# Designing a minibinder against a bacterial peptidyl-prolyl isomerase

A tryptophan, flanked by tyrosines and phenylalanines, marks the binding site on this bacterial peptidyl-prolyl cis-trans isomerase. The binder is a 79-residue miniprotein with three helices. All structures and binding outcomes here are computer predictions, not measurements.

Target sequence: MVSFSCQFIGTLMYRNYRFFVFLSLLFFQNLALADQTDTPLTGKEYLKQNAEREGVIVTRSGLQYEILQSGDGATPRRRDRVVAHYRGTFIDGKEFDSSFKRNKPLEFRTDQVIKGWGEALMLMKEGDKWRLHIPYKLGYGKDGYGPIPPKSVLIFEVELLEVKR

Starting binder: MTENDKVFEEIMGMLDRIREENAGKLTDEDKEFLDDMEADRKRRYADAKKDGTPMPSSLLLNEKQILKLFAERRAAAQQ

Structure prediction before any mutation:
């Protein structure tokens, strides 16, 4: 355990402590901008950085995805019902929903979900596991919905278990 | 009233508003969409109540998105 006594800023990683820094931190890390890098990314900045990561595919709509596991089954068509497991987080890592916590996958129609999911599902195959990075225009937009704040980027791990026709 | 009850009532209220405020404008496809969504949410609510688990609330289109989808479908059908 490395204790850098940074009681700081309520974010993902308490590394907001550059000032400490001073000392042993200066030995092992640059004091420089460490304590000034804990400003949270905007959704736009997140997506820009994420698009540059190896393995991330950006579609024409701006949807970004990564293939974590490839299946060989059917691809959903518009209005098909599907069964999927998923876990949703915001860009700061906070989870807002998970089918795993219910130990029960969700069944739904591909045309009754947010645009980013609908687009992704019609590109996936049964057996696929993808990570989606959904711009807010493909999610809940500038208004948000329920626990989802305005202009939220939504990150989902999606496992497509079954395509029903 | 539980959190699941509040979520369910909000969803049912939304569907009722769409039907009431757009009566006469809804196609058979729109009505089928709403009926299917309602049946699905009732099933999930029953399951959540039985299991004591949170209702799924993400993924669902909101009222504005549903109405926009219906409008887009009508425009496409006129082409």
């Amino acid at each position: 355990m490395v204790s850098f006594s940074c009681q700081f800023i309520g974010t993902l990683m308490y590394r907001n402590y550059r000032f400490f820094v001073f000392l042993s931190l200066l030995f092992f890390q640059n004091l420089a901008l460490a304590d000034q890098t804990d400003t949270p990314l905007t959704g736009k900045e997140y997506l820009k950085q994420n698009a540059e990561r190896e393995g991330v595919i950006v579609t024409r709509s701006g949807l970004q995805y990564e293939i974590l596991q490839s299946g060989d089954g059917a691809t959903p068509r518009r209005r098909d019902r599907v069964v999927a497991h998923y876990r949703g987080t915001f860009i700061d890592g906070k989870e807002f929903d998970s089918s795993f916590k219910r130990n029960k996958p969700l069944e739904f129609r591909t045309d009754q979900v947010i645009k980013g999911w609908g687009e992704a599902l019609m590109l996936m195959k049964e057996g696929d596991k993808w990570r989606l990075h959904i711009p807010y225009k493909l999610g809940y937009g500038k208004d948000g919905y329920g626990p989802i704040p305005p202009k939220s980027v939504l990150i989902f791990e999606v496992e497509l278990l079954e395509v029903k026709r | 009233m539980t959190e699941n009850d509040k979520v369910f009532e909000e969803i049912m209220g939304m569907l009722d508003r769409i039907r009431e405020e757009n009566a006469g404008k809804l196609t058979d496809e729109d009505k089928e969409f709403l009926d299917d969504m309602e049946a699905d949410r009732k099933r999930r609510y029953a399951d959540a109540k039985k299991d004591g688990t949170p209702m799924p609330s993400s993924l669902l289109l909101n009222e504005k998105q549903i109405l926009k989808l219906f409008a887009e479908r009508r425009a496409a059908a006129q082409q």

At the outset, the binder's second helix faces the target's Arg79, Arg81 and Arg109, and the following loop reaches the pocket around the target's Trp117. Each mutant is built on and compared with the parent, the best design up to that point.

## Lys64→Arg/Lys68→Arg/Leu69→Phe

Lys64→Arg/Lys68→Arg/Leu69→Phe is predicted to impair binding. Arg64 keeps the salt bridge to the target's Asp143, Arg68 no longer sits near its Lys115, and Phe69, like the leucine, only grazes its Asp111. These local changes do not explain the loss, although elsewhere the binder's Asp36 loses a hydrogen bond to the target's Gln112.

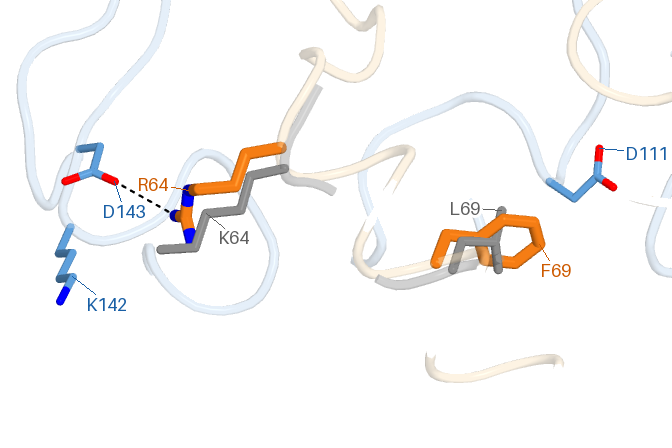
Lys64→Arg and Leu69→Phe near the target's Asp111 and Asp143, with old side chains gray, new ones orange and target residues blue. Here and below, any dashes link polar atoms that lie close in one sampled model; only those that persist from model to model count as bonds in the text.

## Leu59→Arg/Glu72→Phe

Leu59→Arg/Glu72→Phe brings a large predicted loss. The binder's Leu59 nestles against the target's Tyr86, Val113, Trp117 and Phe156. Arginine keeps only Trp117 of these and shifts toward Leu106 and Phe108, while Phe72 finds no lasting partner. A charge in this hydrophobic pocket is the likely cost.

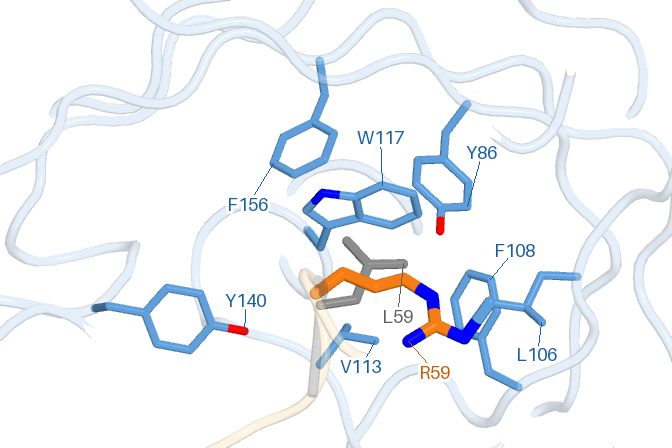
Leu59→Arg among the target's Tyr86, Phe108, Trp117 and Phe156.

## Phe33→Gln/Arg43→Tyr/Gln65→His

Phe33→Gln/Arg43→Tyr/Gln65→His is predicted to impair binding severely, and the mutant cannot be placed reliably on the target. In the parent, Phe33 rests on the target's Asp111 and Gln112, Arg43 lies near the like-charged Arg81, and Gln65 hydrogen-bonds to the Gly139 backbone. Which swap matters is unresolved.

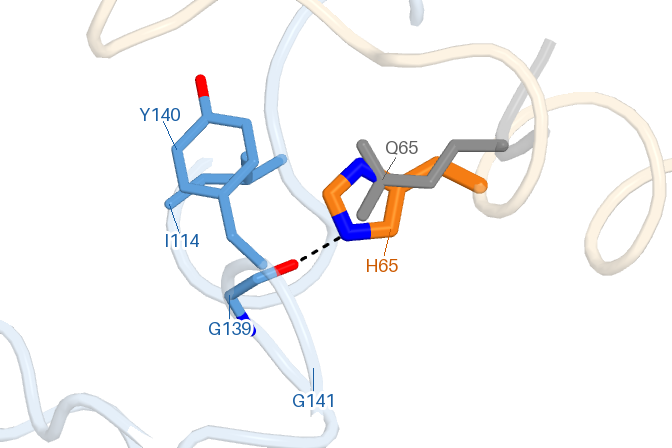
Gln65→His beside the target's Gly139 and Tyr140.

## Arg43→Lys/Asp47→Glu/Ser58→Ile

Arg43→Lys/Asp47→Glu/Ser58→Ile yields a predicted gain and becomes the parent. Ser58 hydrogen-bonds to the target's Asp97, whereas Ile58 enters the pocket against Leu106, Phe108, Val113, Trp117 and Phe156. The loop rearranges: the binder's Ser57 takes over the Asp97 bond, and Ile58 takes Leu59's backbone bond to the target's Ile114.

Lys43 no longer crowds the target's Arg81, while Glu47 gives up a salt bridge to its Lys104. Hydrophobic burial plausibly drives the gain, though relief of repulsion may contribute.

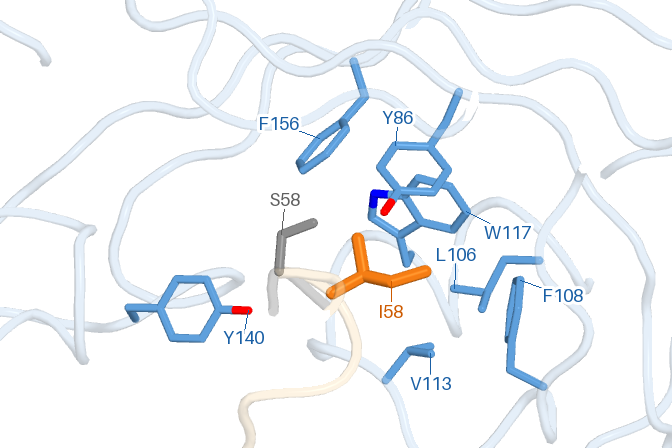
Ser58→Ile with the target's Leu106, Phe108, Val113 and Trp117.

## Glu10→Ile/Leu61→Ile/Glu72→Arg

Predicted binding is essentially unchanged by Glu10→Ile/Leu61→Ile/Glu72→Arg, so the parent stays. Ile61 covers the target's Gln112, Val113 and Ile114 just as leucine does. Ile10 loosens the contact with the target's Tyr145 and Arg72 forfeits a salt bridge to its Lys115, suggesting that neither interaction is essential.

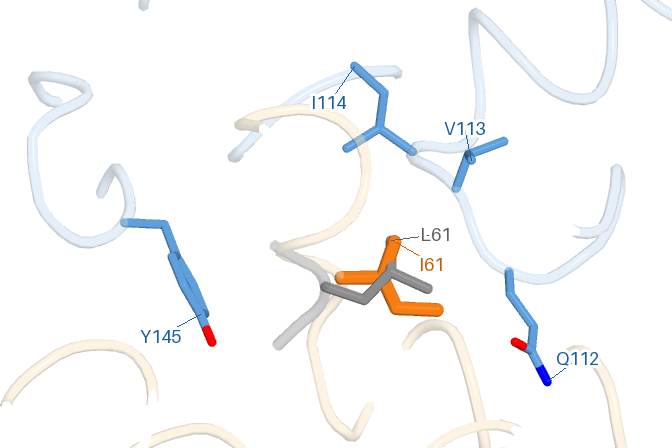
Leu61→Ile along the target's Gln112, Val113 and Ile114.

## Glu10→Trp/Thr53→Glu/Leu61→Tyr

For Glu10→Trp/Thr53→Glu/Leu61→Tyr, the predicted loss is large. Each new side chain keeps its predecessor's partners on the target: Tyr145 for Trp10, Arg102 for Glu53, and Gln112 through Ile114 for Tyr61. The binder's Arg73 loses its salt bridge to the target's Asp111. The aromatic rings may fit poorly, but the contacts give no clear explanation.

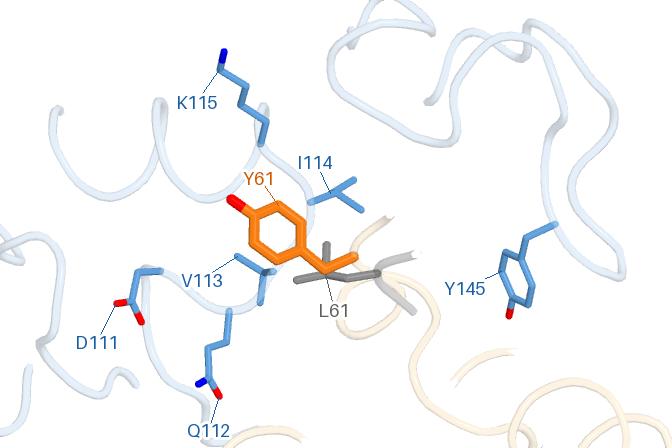
Leu61→Tyr beside the target's Gln112, Val113 and Ile114.

## Arg44→Tyr/Leu61→Lys

Arg44→Tyr/Leu61→Lys is predicted to improve binding, and both swaps are carried forward. Tyr44 preserves the packing on the target's Leu106 and the hydrogen bond to its Glu107 backbone, without placing a positive charge near Arg81. Lys61 trades some of leucine's packing for hydrogen bonds to the backbone of the target's Asp111, Gln112 and Val113. A flexible side chain ending in an amine suits exposed carbonyls, but either swap could account for the gain.

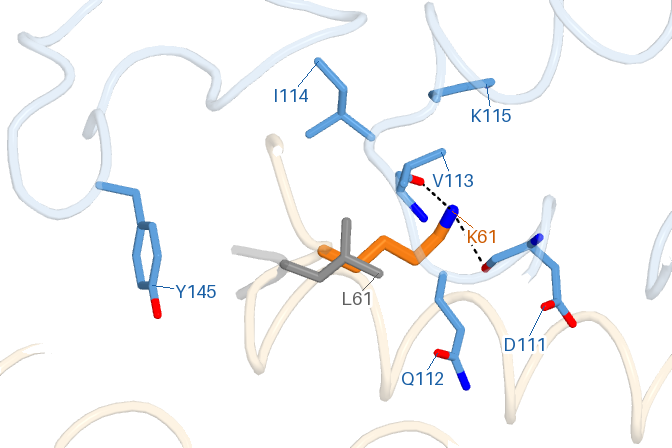
Leu61→Lys beside the target's Asp111, Gln112 and Val113.

## Met37→Leu/Glu47→Phe/Lys61→Leu

The outcome of Met37→Leu/Glu47→Phe/Lys61→Leu is a predicted loss. Leu37 still touches the target's Gln112, and Phe47 adds packing on its Lys104. Leu61 restores the earlier hydrophobic contacts but surrenders the hydrogen bonds to the target's backbone. This supports a role for lysine, although the accompanying swaps prevent a clean test.

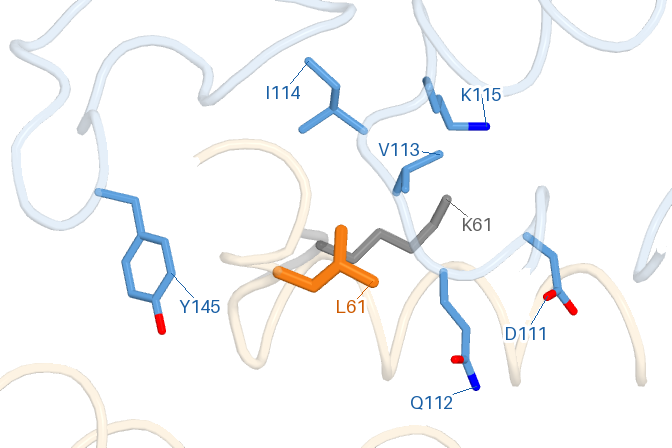
Lys61→Leu against the target's Asp111 through Ile114.

## Asp36→Glu/Thr53→Gln/Pro56→Asn

Asp36→Glu/Thr53→Gln/Pro56→Asn is predicted to impair binding sharply. Glu36 keeps the salt bridge to the target's Arg109 and adds one to Arg81, while Gln53 stays on Arg102. Asn56 loses proline's packing on that same Arg102 but hydrogen-bonds to the target's Tyr86. The added polar contacts do not explain the loss; perhaps proline's rigid ring helps shape the loop.

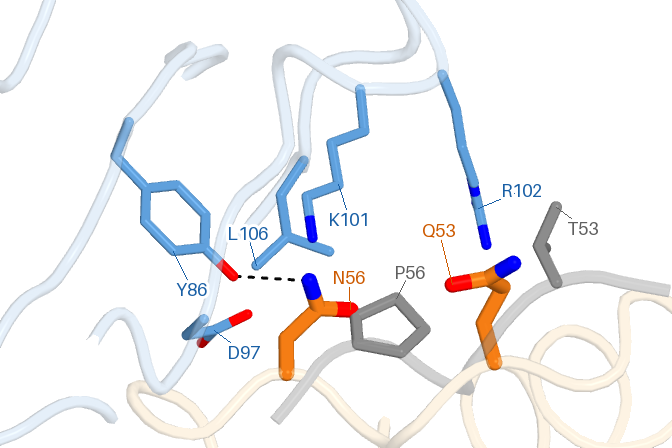
Pro56→Asn and Thr53→Gln near the target's Tyr86, Arg102 and Leu106.

## Ile11→Leu/Ser57→Phe

With Ile11→Leu/Ser57→Phe, predicted binding holds about level, and neither swap is kept. Leu11, like isoleucine, merely brushes the target's Tyr145. Phe57 abandons serine's hydrogen bonds to the target's Asp97 and lies against Tyr145 and Pro147 instead. The new packing may offset the lost polar contacts.

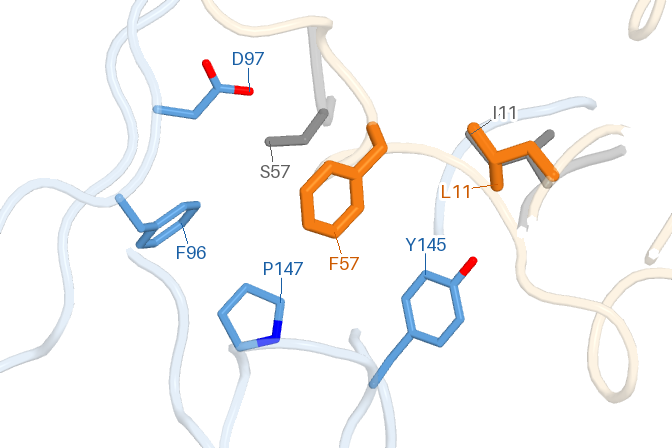
Ser57→Phe and Ile11→Leu with the target's Asp97, Tyr145 and Pro147.

## Glu10→Phe/Gly13→Lys/Glu20→Lys

Glu10→Phe/Gly13→Lys/Glu20→Lys makes little predicted difference and is not retained. None of these first-helix positions holds a stable contact in the current parent. Phe10 reaches the target's Tyr145, while both lysines remain unengaged, so this helix appears peripheral.

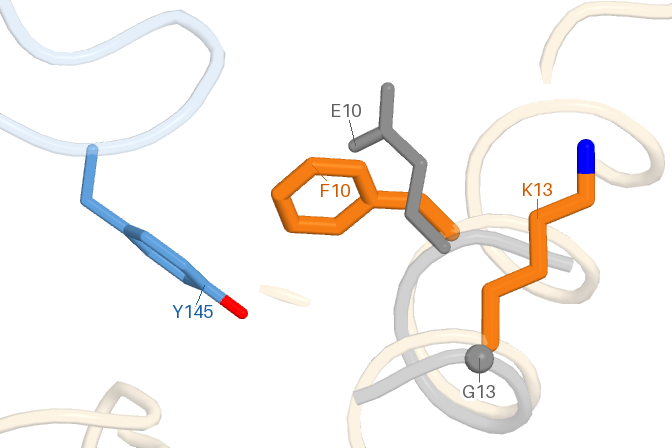
Glu10→Phe and Gly13→Lys with the target's Tyr145.

## Asp36→Phe/Leu59→Phe/Gln65→Arg

A predicted loss follows Asp36→Phe/Leu59→Phe/Gln65→Arg. Phe36 packs on the target's Arg81 and Arg109 but cannot form aspartate's salt bridge. In the current parent, Leu59 again bonds to the target's Ile114 backbone and touches Phe156; Phe59 exchanges these for Leu106 and Tyr140. Arg65 drops the bond to the target's Gly139 and approaches the positive Lys115. Any of these changes could be costly.

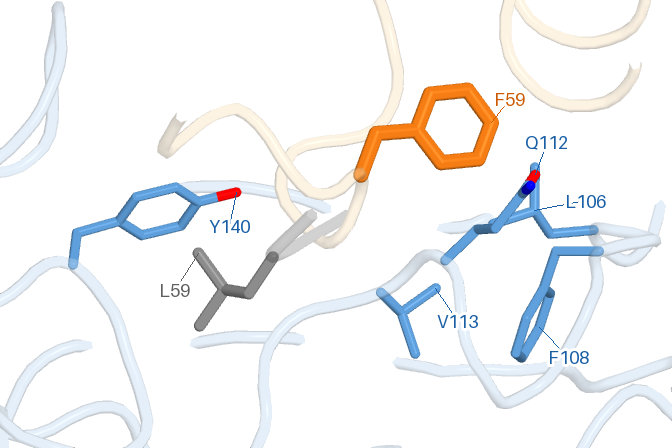
Leu59→Phe near the target's Leu106 and Tyr140, with the old binder laid onto the new pose.

## Asp36→Tyr/Arg73→Ser

Asp36→Tyr/Arg73→Ser is also predicted to impair binding. Tyr36 hydrogen-bonds to the target's Arg81 and packs broadly, but the salt bridge to Arg109 disappears. Ser73 loses arginine's bridge to the target's Asp111, and the binder's Asp40 loses its own to Arg81. Extra packing apparently cannot make up for these charge pairs.

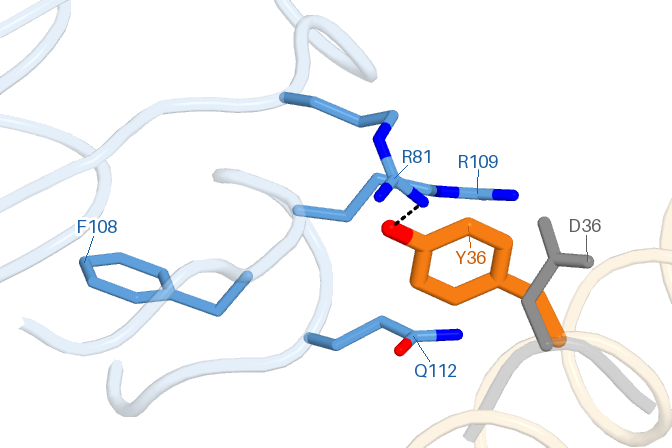
Asp36→Tyr among the target's Arg81, Arg109 and Gln112.

## Glu29→Asn/Phe33→Leu/Pro56→Glu

Glu29→Asn/Phe33→Leu/Pro56→Glu causes a large predicted loss, leaving no dependable model of the complex. The swaps remove the charge paired with the target's Arg79, the ring lying on its Asp111 and Gln112, and the proline against its Arg102 and Leu106. Earlier mutants lacking the binder's Phe33 or Pro56 also fare badly, which implicates both without isolating either.

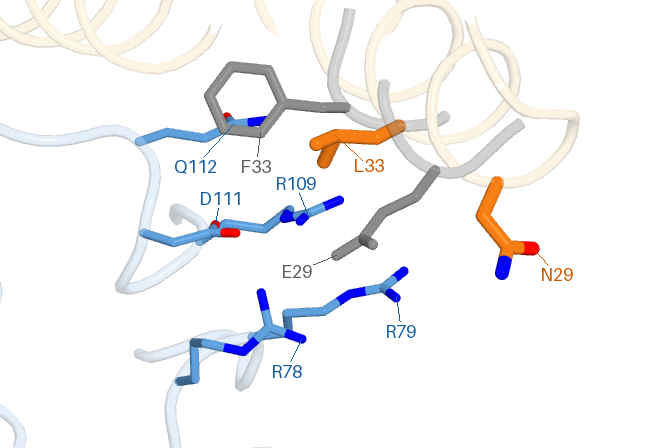
Glu29→Asn and Phe33→Leu near the target's Arg79, Asp111 and Gln112, with the mutant laid onto the parent's pose.

## Leu59→Glu/Arg73→Ile

Leu59→Glu/Arg73→Ile is predicted to impair binding substantially. Glu59 loses leucine's contacts with the target's Ile114 and Phe156, making only a backbone hydrogen bond to Tyr140. Ile73 touches the target's Arg78 but cannot pair with Asp111. Together with the arginine and phenylalanine mutants, this suggests that position 59 suits an uncharged side chain of moderate size.

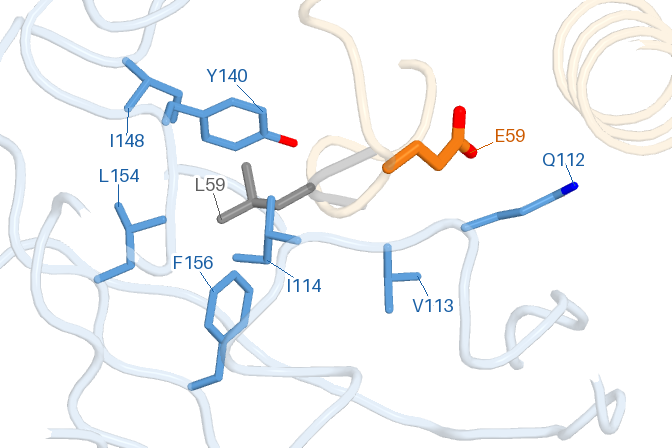
Leu59→Glu near the target's Ile114, Tyr140 and Phe156.

## The resulting design and what the predictions favor

The best design combines Arg43→Lys/Asp47→Glu/Ser58→Ile with Arg44→Tyr/Leu61→Lys. It has a confidently modelled interface and a large predicted gain over the start.

Final binder: MTENDKVFEEIMGMLDRIREENAGKLTDEDKEFLDDMEADRKKYYAEAKKDGTPMPSILLKNEKQILKLFAERRAAAQQ

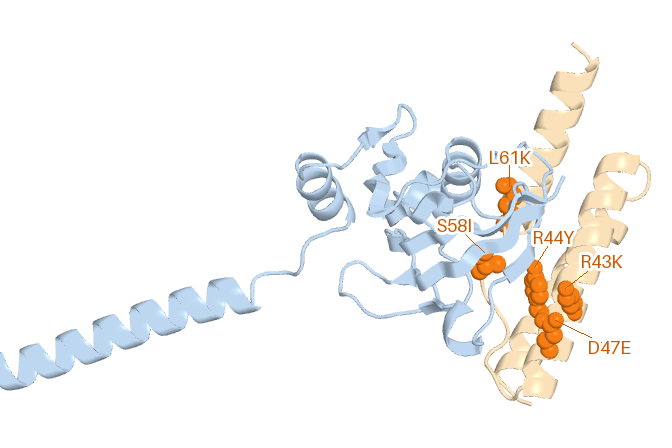
The final complex, with the target pale blue, the binder pale orange and side chains that differ from the start as orange spheres.

Because swaps are always tested together, preferences at single positions remain inferences. The predictions favor aliphatic side chains at the target's Trp117 pocket, supplied by the binder's Ile58 and Leu59, with Pro56 leading into them. At the rim, they favor Lys61 and Gln65 as hydrogen-bond partners for the target's backbone.

On the binder's second helix, they favor aromatic rings at 33 and 44, and the acidic Glu29, Asp36 and Asp40 opposite the target's arginines. The binder's Arg73 appears worth keeping for its salt bridge to the target's Asp111, despite positive neighbors. Positions 10, 11 and 57 tolerate some change without predicted benefit.

The predictions argue against a charge at binder position 59, aromatic bulk at 36, 59 or 61, and replacing Phe33, Thr53 or Pro56. Extra contacts are worth little to this target if the pocket packing, backbone hydrogen bonds or charge pairs are disturbed to make them.